Engineer: Which surface does this nanobody cover? Its target is a resolvase/invertase-type recombinase catalytic domain-containing protein from Bacillota.

The target sequence: METSKVFIYCRVLSEEARSLLEYQEDVLREYADILDIEVFAVAREIGSGKHFGSRGMEKLIYYVVNEKVNLIFVYDKTRICIYDELFAEFKMLCDKHDVLIVTMDELKLLYDKNLFLGHDE

The starting binder: DVQLVESGGGLVQAGGSLRLSCAASGFTYSAIQWYWGRQAPGKGREWVSGITGRRGRTAYAKSVKGRFTISRDNAKNTLYLQMNNLKPEDTALYYCARLELFRPLREYWGQGTQVTVSS

Computed backbone of the complex, before any changes:
Amino acid sequence: METSKVFIYCRVLSEEARSLLEYQEDVLREYADILDIEVFAVAREIGSGKHFGSRGMEKLIYYVVNEKVNLIFVYDKTRICIYDELFAEFKMLCDKHDVLIVTMDELKLLYDKNLFLGHDE
Amino acid sequence: DVQLVESGGGLVQAGGSLRLSCAASGFTYSAIQWYWGRQAPGKGREWVSGITGRRGRTAYAKSVKGRFTISRDNAKNTLYLQMNNLKPEDTALYYCARLELFRPLREYWGQGTQVTVSS
Repeated sequence: METSKVFIYCRVLSEEARSLLEYQEDVLREYADILDIEVFAVAREIGSGKHFGSRGMEKLIYYVVNEKVNLIFVYDKTRICIYDELFAEFKMLCDKHDVLIVTMDELKLLYDKNLFLGHDE
Repeated sequence: DVQLVESGGGLVQAGGSLRLSCAASGFTYSAIQWYWGRQAPGKGREWVSGITGRRGRTAYAKSVKGRFTISRDNAKNTLYLQMNNLKPEDTALYYCARLELFRPLREYWGQGTQVTVSS
């Protein structure tokens, strides 16, 4: 039986926003810890989100295609790509390899629905 | 077909013990988290206890802490609840659930096993 392994992917537009990279990673790592999910890999990058040619995105795609992870945590879908059509192509690739993309909002929704261990007494 | 099947319920006198089991089948991935919940007649669902799949961290509702013990056997894909010092207020339908890597990330529920505690 396969275990859950997550790739955390973080991206911001410019160097001035580097502290938001740290914030994205810190919050997503906190959810992975609460869920008891192994953080298998992380990529942090500065880029526009307009294409998949960046070093961090190439690493993410490599991990997806080689099925090294089965979860991706991102702050929101635009971290992957700002264009809906390109995001849909990435999602199709993930679906092909049984990799689930989970956003911060989806993680918070699960948390608010009392689905995490020890939530809301 | 994925399935969660609870067993081990029954009628017991106050102060007694029962051990519940929940057998999972048909799942591709190991559970992220497991839970026991219960629902008494005319009341909403109450979270009772949970355990994480990987490291086995546990948590308990205040009403059962010290009396109930959750455990799991990852090799048998089975969740357990040891219930000691049972009280009439523990009377409920007990069900297991697991947070599972499906699409989307979702919770699966069993149908439950009845526990009835007489005074």

Analyst: It covers the target's N-terminus, an acidic stretch around D33, D36 and E38, and hydrophobic residues including L71, helical L110 and the L115–L117 loop. Numbering is sequential along each chain, without an antibody scheme. All structures and outcomes here are computed, not measured.

Engineer: Round 1 is S30→Y in CDR1, where serine shares a backbone hydrogen bond with target E2. What happens?

Analyst: It underperforms in silico. Tyrosine reaches target S4 and I37 and bonds to the L35 and D36 backbone, but the E2 bond disappears. Its bulk may displace CDR1.

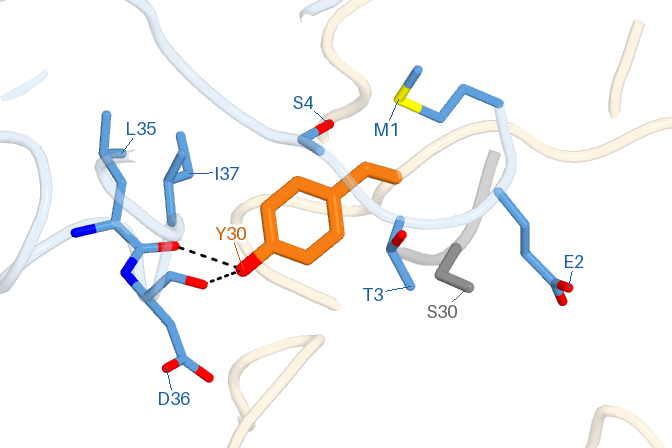
S30→Y near target E2, S4 and L35–I37, with the old side chain gray, the new orange and target residues blue. Each close-up shows one of several predicted models, with close polar atoms joined by dashes; a bond that most other predictions lack is treated as absent in the text.

Engineer: What about R54→K in CDR2? Arginine touches target E38 and holds D36 through a salt bridge and a bond to its backbone.

Analyst: Predicted binding is sharply reduced, and the binder cannot be placed reliably. Charge alone seems insufficient here.

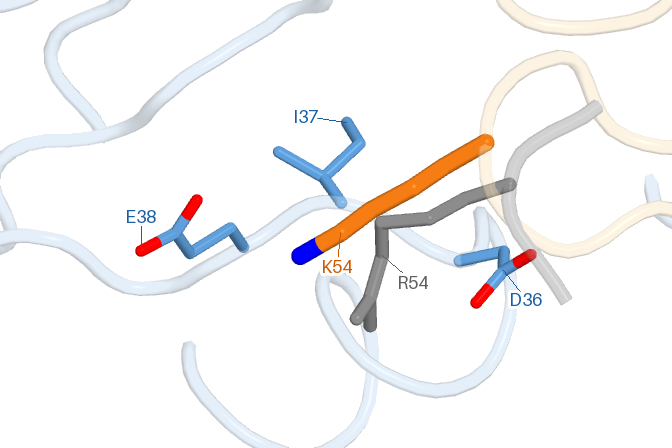
R54→K beside target D36, I37 and E38.

Engineer: And Q33→Y in CDR1? Glutamine hydrogen-bonds to the target backbone at I34 and L117, and lies against F116 and L117.

Analyst: The design is far less likely to bind, by the model. No dependable arrangement emerges; perhaps the ring is too large.

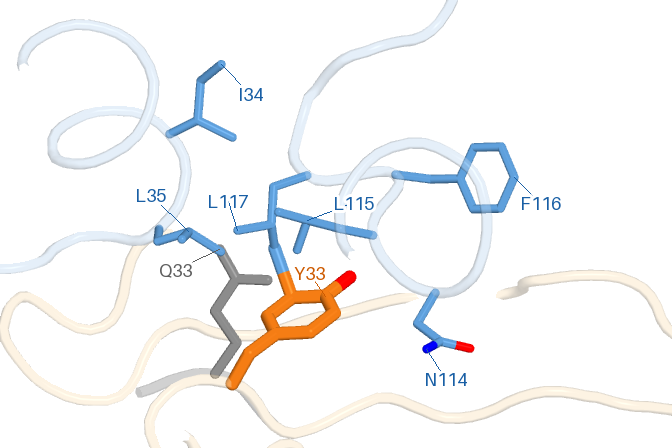
Q33→Y among target I34, F116 and L117.

Engineer: Round 4 makes P104→T in CDR3, where proline only grazes target L100.

Analyst: This outperforms the start in silico and becomes the best design so far. Threonine is equally peripheral, but binder Q33 now meets target L35, and binder L99 meets target L110. Removing proline's constraint may let the loop settle.

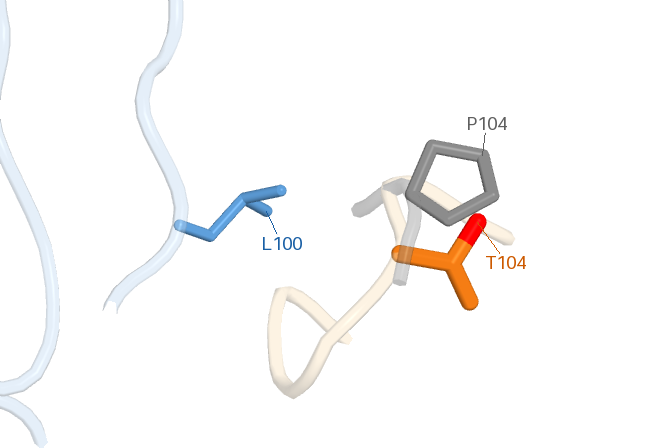
P104→T near target L100.

Engineer: How does L99→W fare, replacing that CDR3 leucine against target L110?

Analyst: It is predicted to weaken binding. Tryptophan spans target L110, K113 and L115, while binder Q33 loses target L35 and L117. The ring probably gains contact at its neighbor's expense.

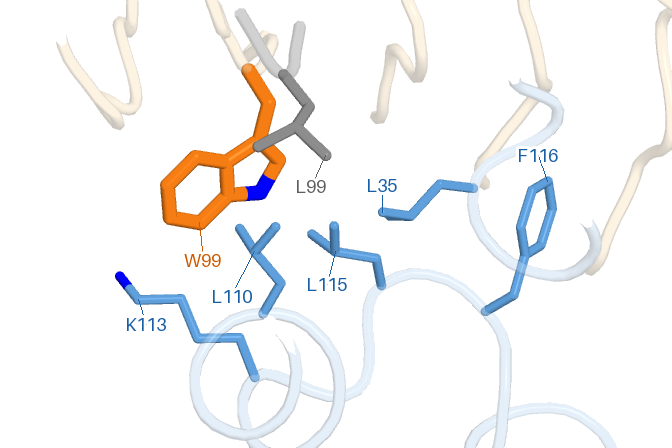
L99→W beside target L110, K113 and L115.

Engineer: Q33→G removes the side chain contacting target I34, L35, F116 and L117. What follows?

Analyst: It is inferior by the score. Glycine hardly reaches target F116, and binder I32 loses target L35, suggesting this space needs filling.

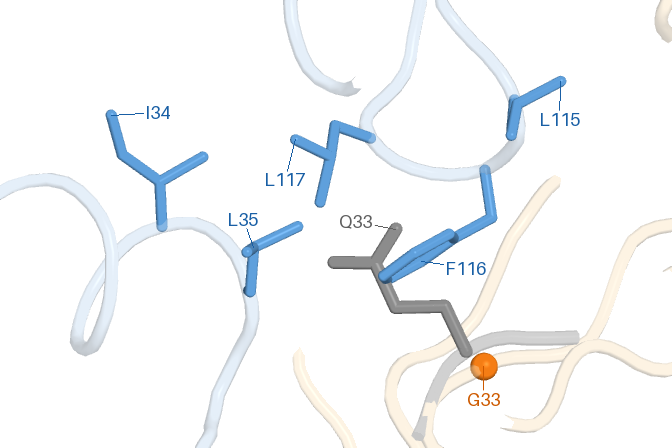
Q33→G near target I34, L35, F116 and L117.

Engineer: Round 7 is L105→I, at a CDR3 leucine resting against target L110.

Analyst: Predicted binding is improved, and the edit is kept. Isoleucine retains target L110 and adds E106, although binder Q33 loses its bond to target L117. Branching nearer the backbone may suit this helix surface.

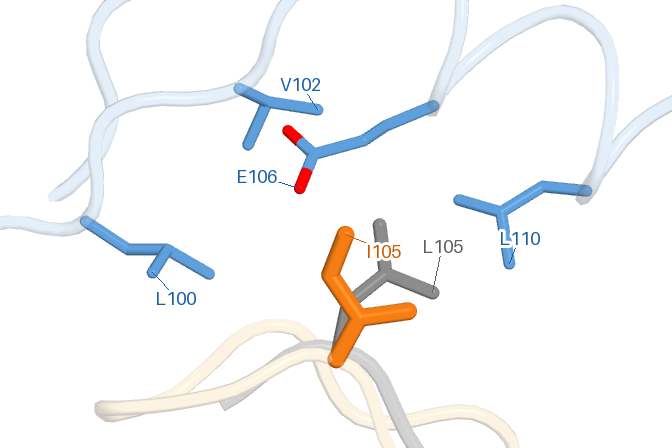
L105→I beside target E106 and L110.

Engineer: Round 8 combines I32→V, Q33→I and E100→D. Binder I32 touches target L35 and I37, Q33 contacts target I34, L35 and L117, and E100 in CDR3 has no consistent partner.

Analyst: Together they are predicted to strengthen binding, and all carry forward. Valine keeps the same partners, isoleucine lies against target F116, and aspartate stays unengaged. A hydrophobic match with F116 could help, but this round cannot assign credit.

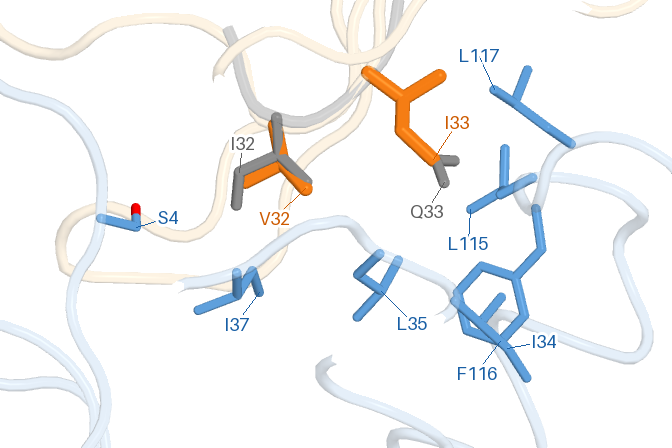
Q33→I and I32→V among target L35, I37 and F116.

Engineer: What does I33→F do to that contact with target F116?

Analyst: The design underperforms in silico. Phenylalanine meets target N114 and L117 instead, while binder Y35 loses target L115, and binder T52 and A59 switch from target L117 to F116. As with tyrosine, an aromatic ring may crowd this loop.

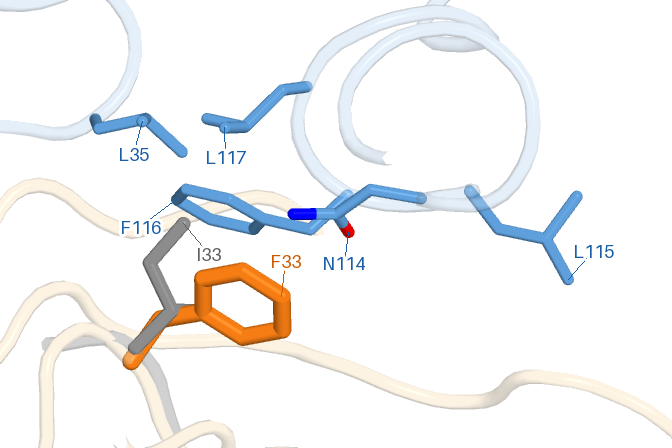
I33→F near target N114, F116 and L117.

Engineer: Next is R57→K in CDR2. Arginine bonds to target I34's backbone and touches L117.

Analyst: Predicted binding is essentially unchanged, so arginine stays. Lysine bonds to target D33's backbone and touches D36, apparently an even trade.

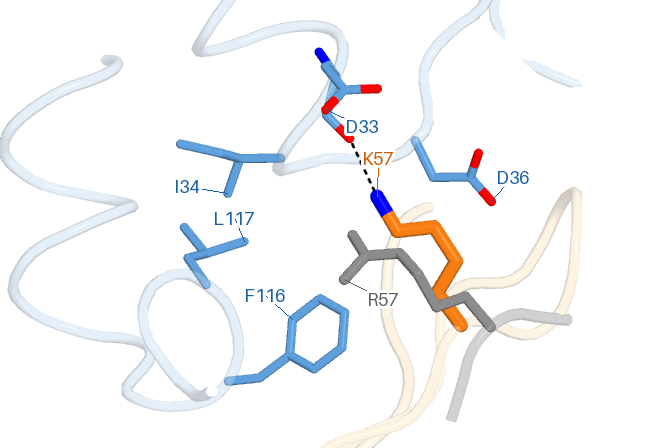
R57→K near target D33, I34, D36 and L117.

Engineer: And its neighbor, T58→Y? Threonine just brushes target L117.

Analyst: The two are comparable by the score, and threonine remains. Tyrosine finds no lasting partner, suggesting a position outside the main interface.

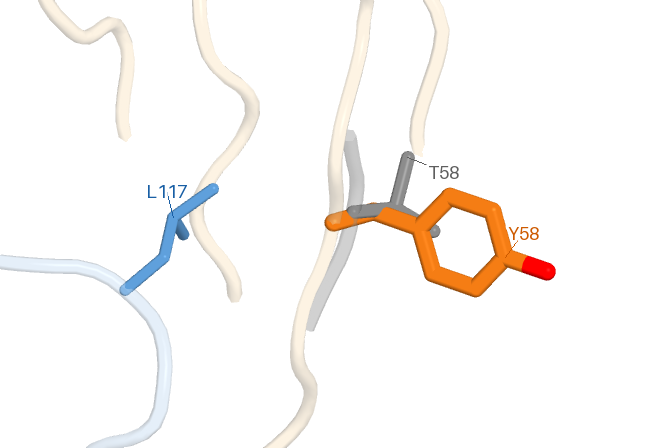
T58→Y near target L117.

Engineer: Round 12 repeats R54→K on the best design so far, with arginine still engaging target D36 and E38.

Analyst: Predicted binding is reduced again. Lysine's backbone bonds to target D36, but the salt bridge moves to E38. Arginine's broad, flat guanidinium group probably suits D36 better than lysine's amine.

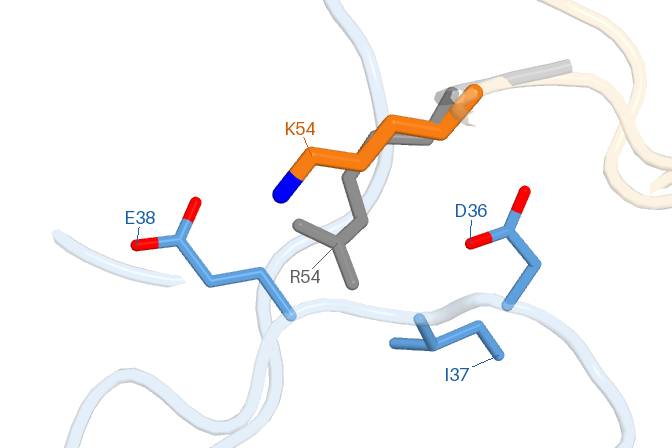
R54→K alongside target D36 and E38.

Engineer: What about R55→Q? This CDR2 arginine forms salt bridges with target D33 and D36, and its backbone bonds to D36.

Analyst: It performs about equally in silico and is not adopted. Glutamine keeps the backbone bond and adds a side-chain hydrogen bond to target D36, which may offset the lost salt bridges.

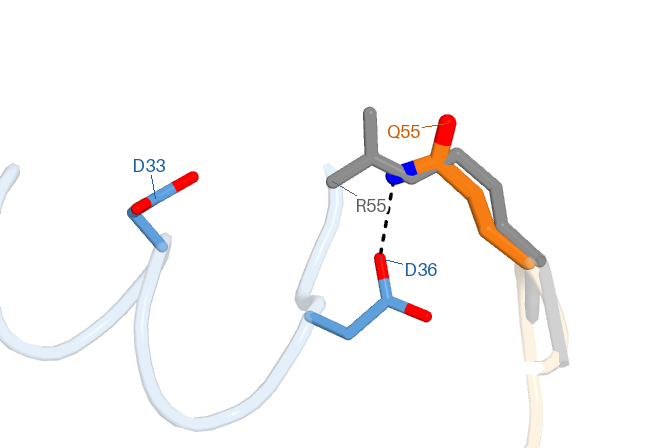
R55→Q beside target D33 and D36.

Engineer: V32→I restores the starting residue, where valine touches target L35 and I37. What changes?

Analyst: Predicted binding holds about level, and valine stays. Isoleucine has the same partners, so this position probably contributed little in round 8.

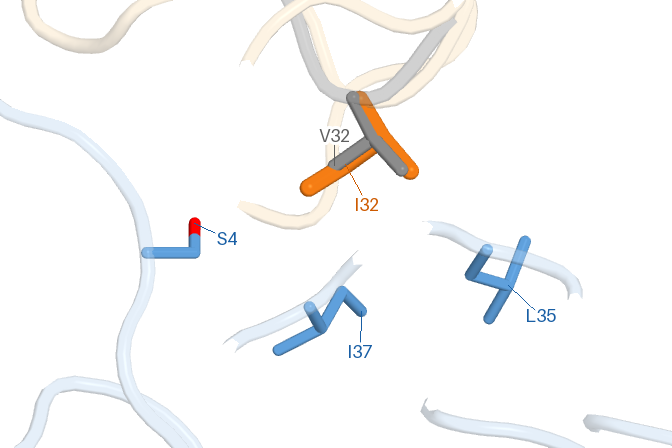
V32→I beside target L35 and I37.

Engineer: Round 15 combines Y29→K in CDR1 with R103→E and I105→M in CDR3. Tyrosine contacts target E2, T3 and N70, arginine forms a salt bridge with target D98, and isoleucine touches target E106 and L110.

Analyst: The combination is far inferior by the score. Lysine retains only target E2, glutamate loses D98, and methionine keeps its partners while adding target V102. Lost aromatic packing and repulsion from D98 are plausible causes, though neither is isolated.

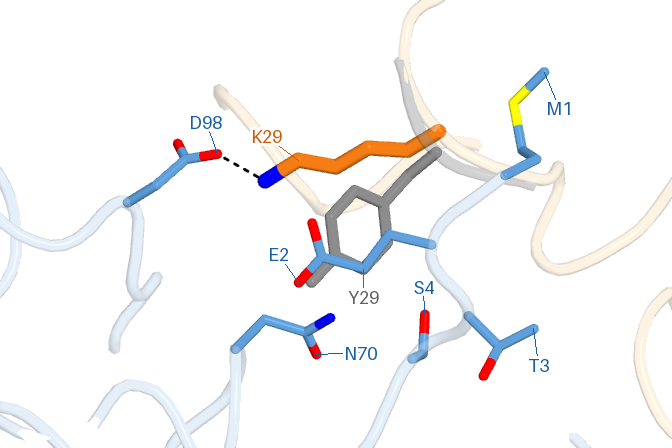
Y29→K near target E2, T3 and N70.

Engineer: And T28→V in CDR1, where threonine skims target M1?

Analyst: It is about as likely to bind, by the model, and is not kept. Valine also makes only glancing contact, so the hydroxyl seems unimportant.

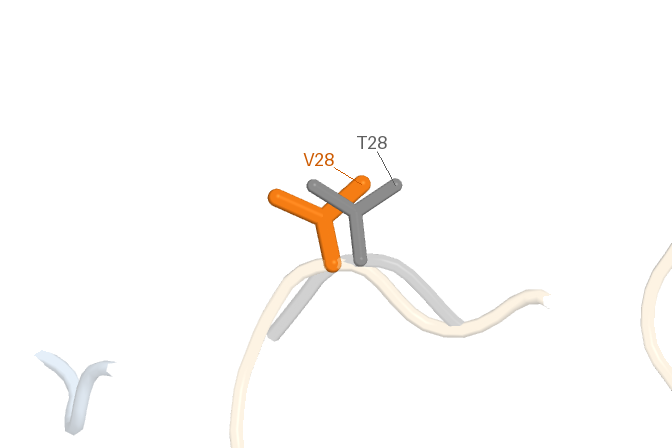
T28→V, with no target residue close enough to draw.

Engineer: R55→N replaces the arginine paired with target D33 and D36. How does asparagine compare?

Analyst: Predicted binding stays much the same, leaving arginine in place. Like glutamine, asparagine bonds to target D36 through both backbone and side chain. Hydrogen bonding appears sufficient here.

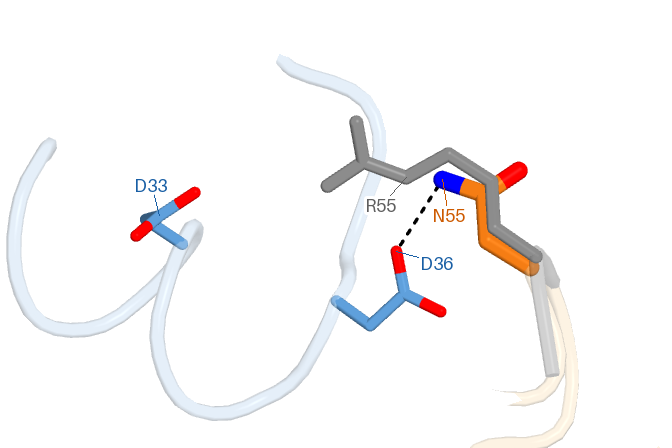
R55→N beside target D33 and D36.

Engineer: Round 18 is L101→V in CDR3, where leucine sits against L71 on a target strand.

Analyst: It is predicted to weaken binding. Valine keeps target L71 and adds I37 and a backbone bond to S4, but binder Y29 loses target T3 and N70. The shorter side chain may shift how the loops sit.

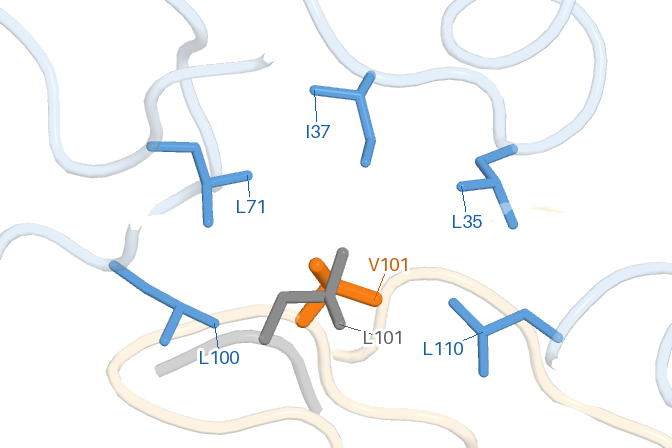
L101→V near target I37 and L71.

Engineer: What about V32→I, I33→Q and I105→L together? Currently valine touches target L35 and I37, binder I33 meets target F116, and binder I105 meets target E106 and L110.

Analyst: These reversions underperform by a wide margin in silico. Position 32 keeps its partners, glutamine leaves target F116 and bonds to the I34 and L117 backbone, and leucine exchanges target E106 for V102. Binder Y35 and L99 also lose target L115 and L110, respectively. Since V32→I alone is neutral, position 33, position 105 or both probably account for the drop.

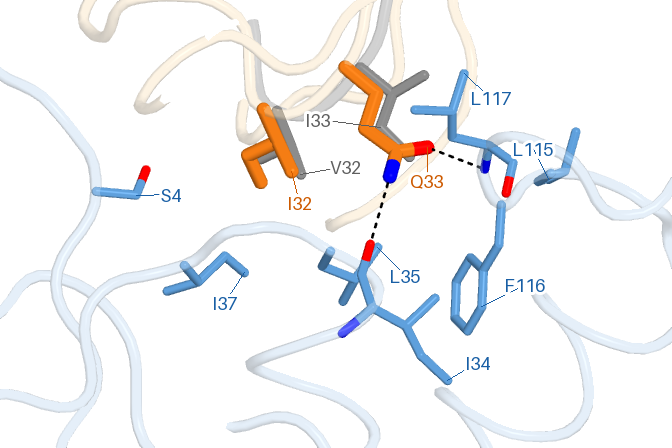
I33→Q and V32→I among target I34, L35, I37, F116 and L117.

Engineer: Which design is best overall?

Analyst: The round 8 design, carrying I32→V, Q33→I, E100→D, P104→T and L105→I. It far outperforms the start in silico, and its interface is predicted with confidence.

Its sequence: DVQLVESGGGLVQAGGSLRLSCAASGFTYSAVIWYWGRQAPGKGREWVSGITGRRGRTAYAKSVKGRFTISRDNAKNTLYLQMNNLKPEDTALYYCARLDLFRTIREYWGQGTQVTVSS

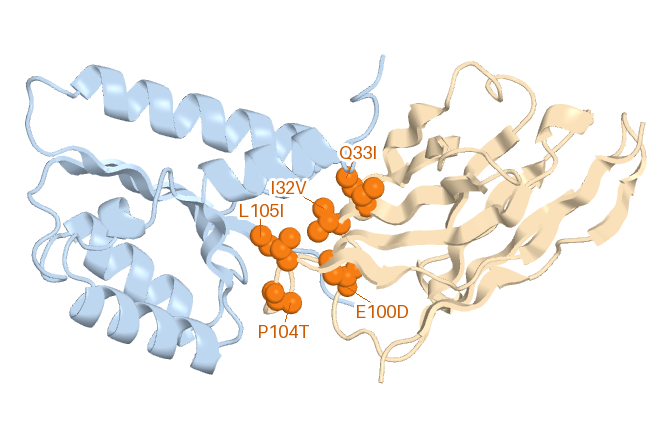
The final complex, with the target pale blue, the binder pale orange and side chains differing from the start as orange spheres.

Engineer: So what does this target want from a binder?

Analyst: The predictions favor polar CDR2 contacts around target D36, with arginine at binder position 54. Position 55 accepts neutral amides, and 57 accepts lysine. On the hydrophobic surface they favor medium aliphatic side chains: valine or isoleucine at 32, isoleucine at 33 against target F116, leucine at 101 against target L71, and leucine at 99 with isoleucine at 105 against target L110. Threonine is preferred to proline at 104. Binder Y29 and R103 seem worth keeping, though that evidence comes from a combined edit.

They disfavor the aromatic replacements tried at binder positions 30, 33 and 99, glycine at 33, lysine at 54 and valine at 101. Several of these add contacts locally while costing others nearby, so each side chain is best judged by its effect on the whole interface.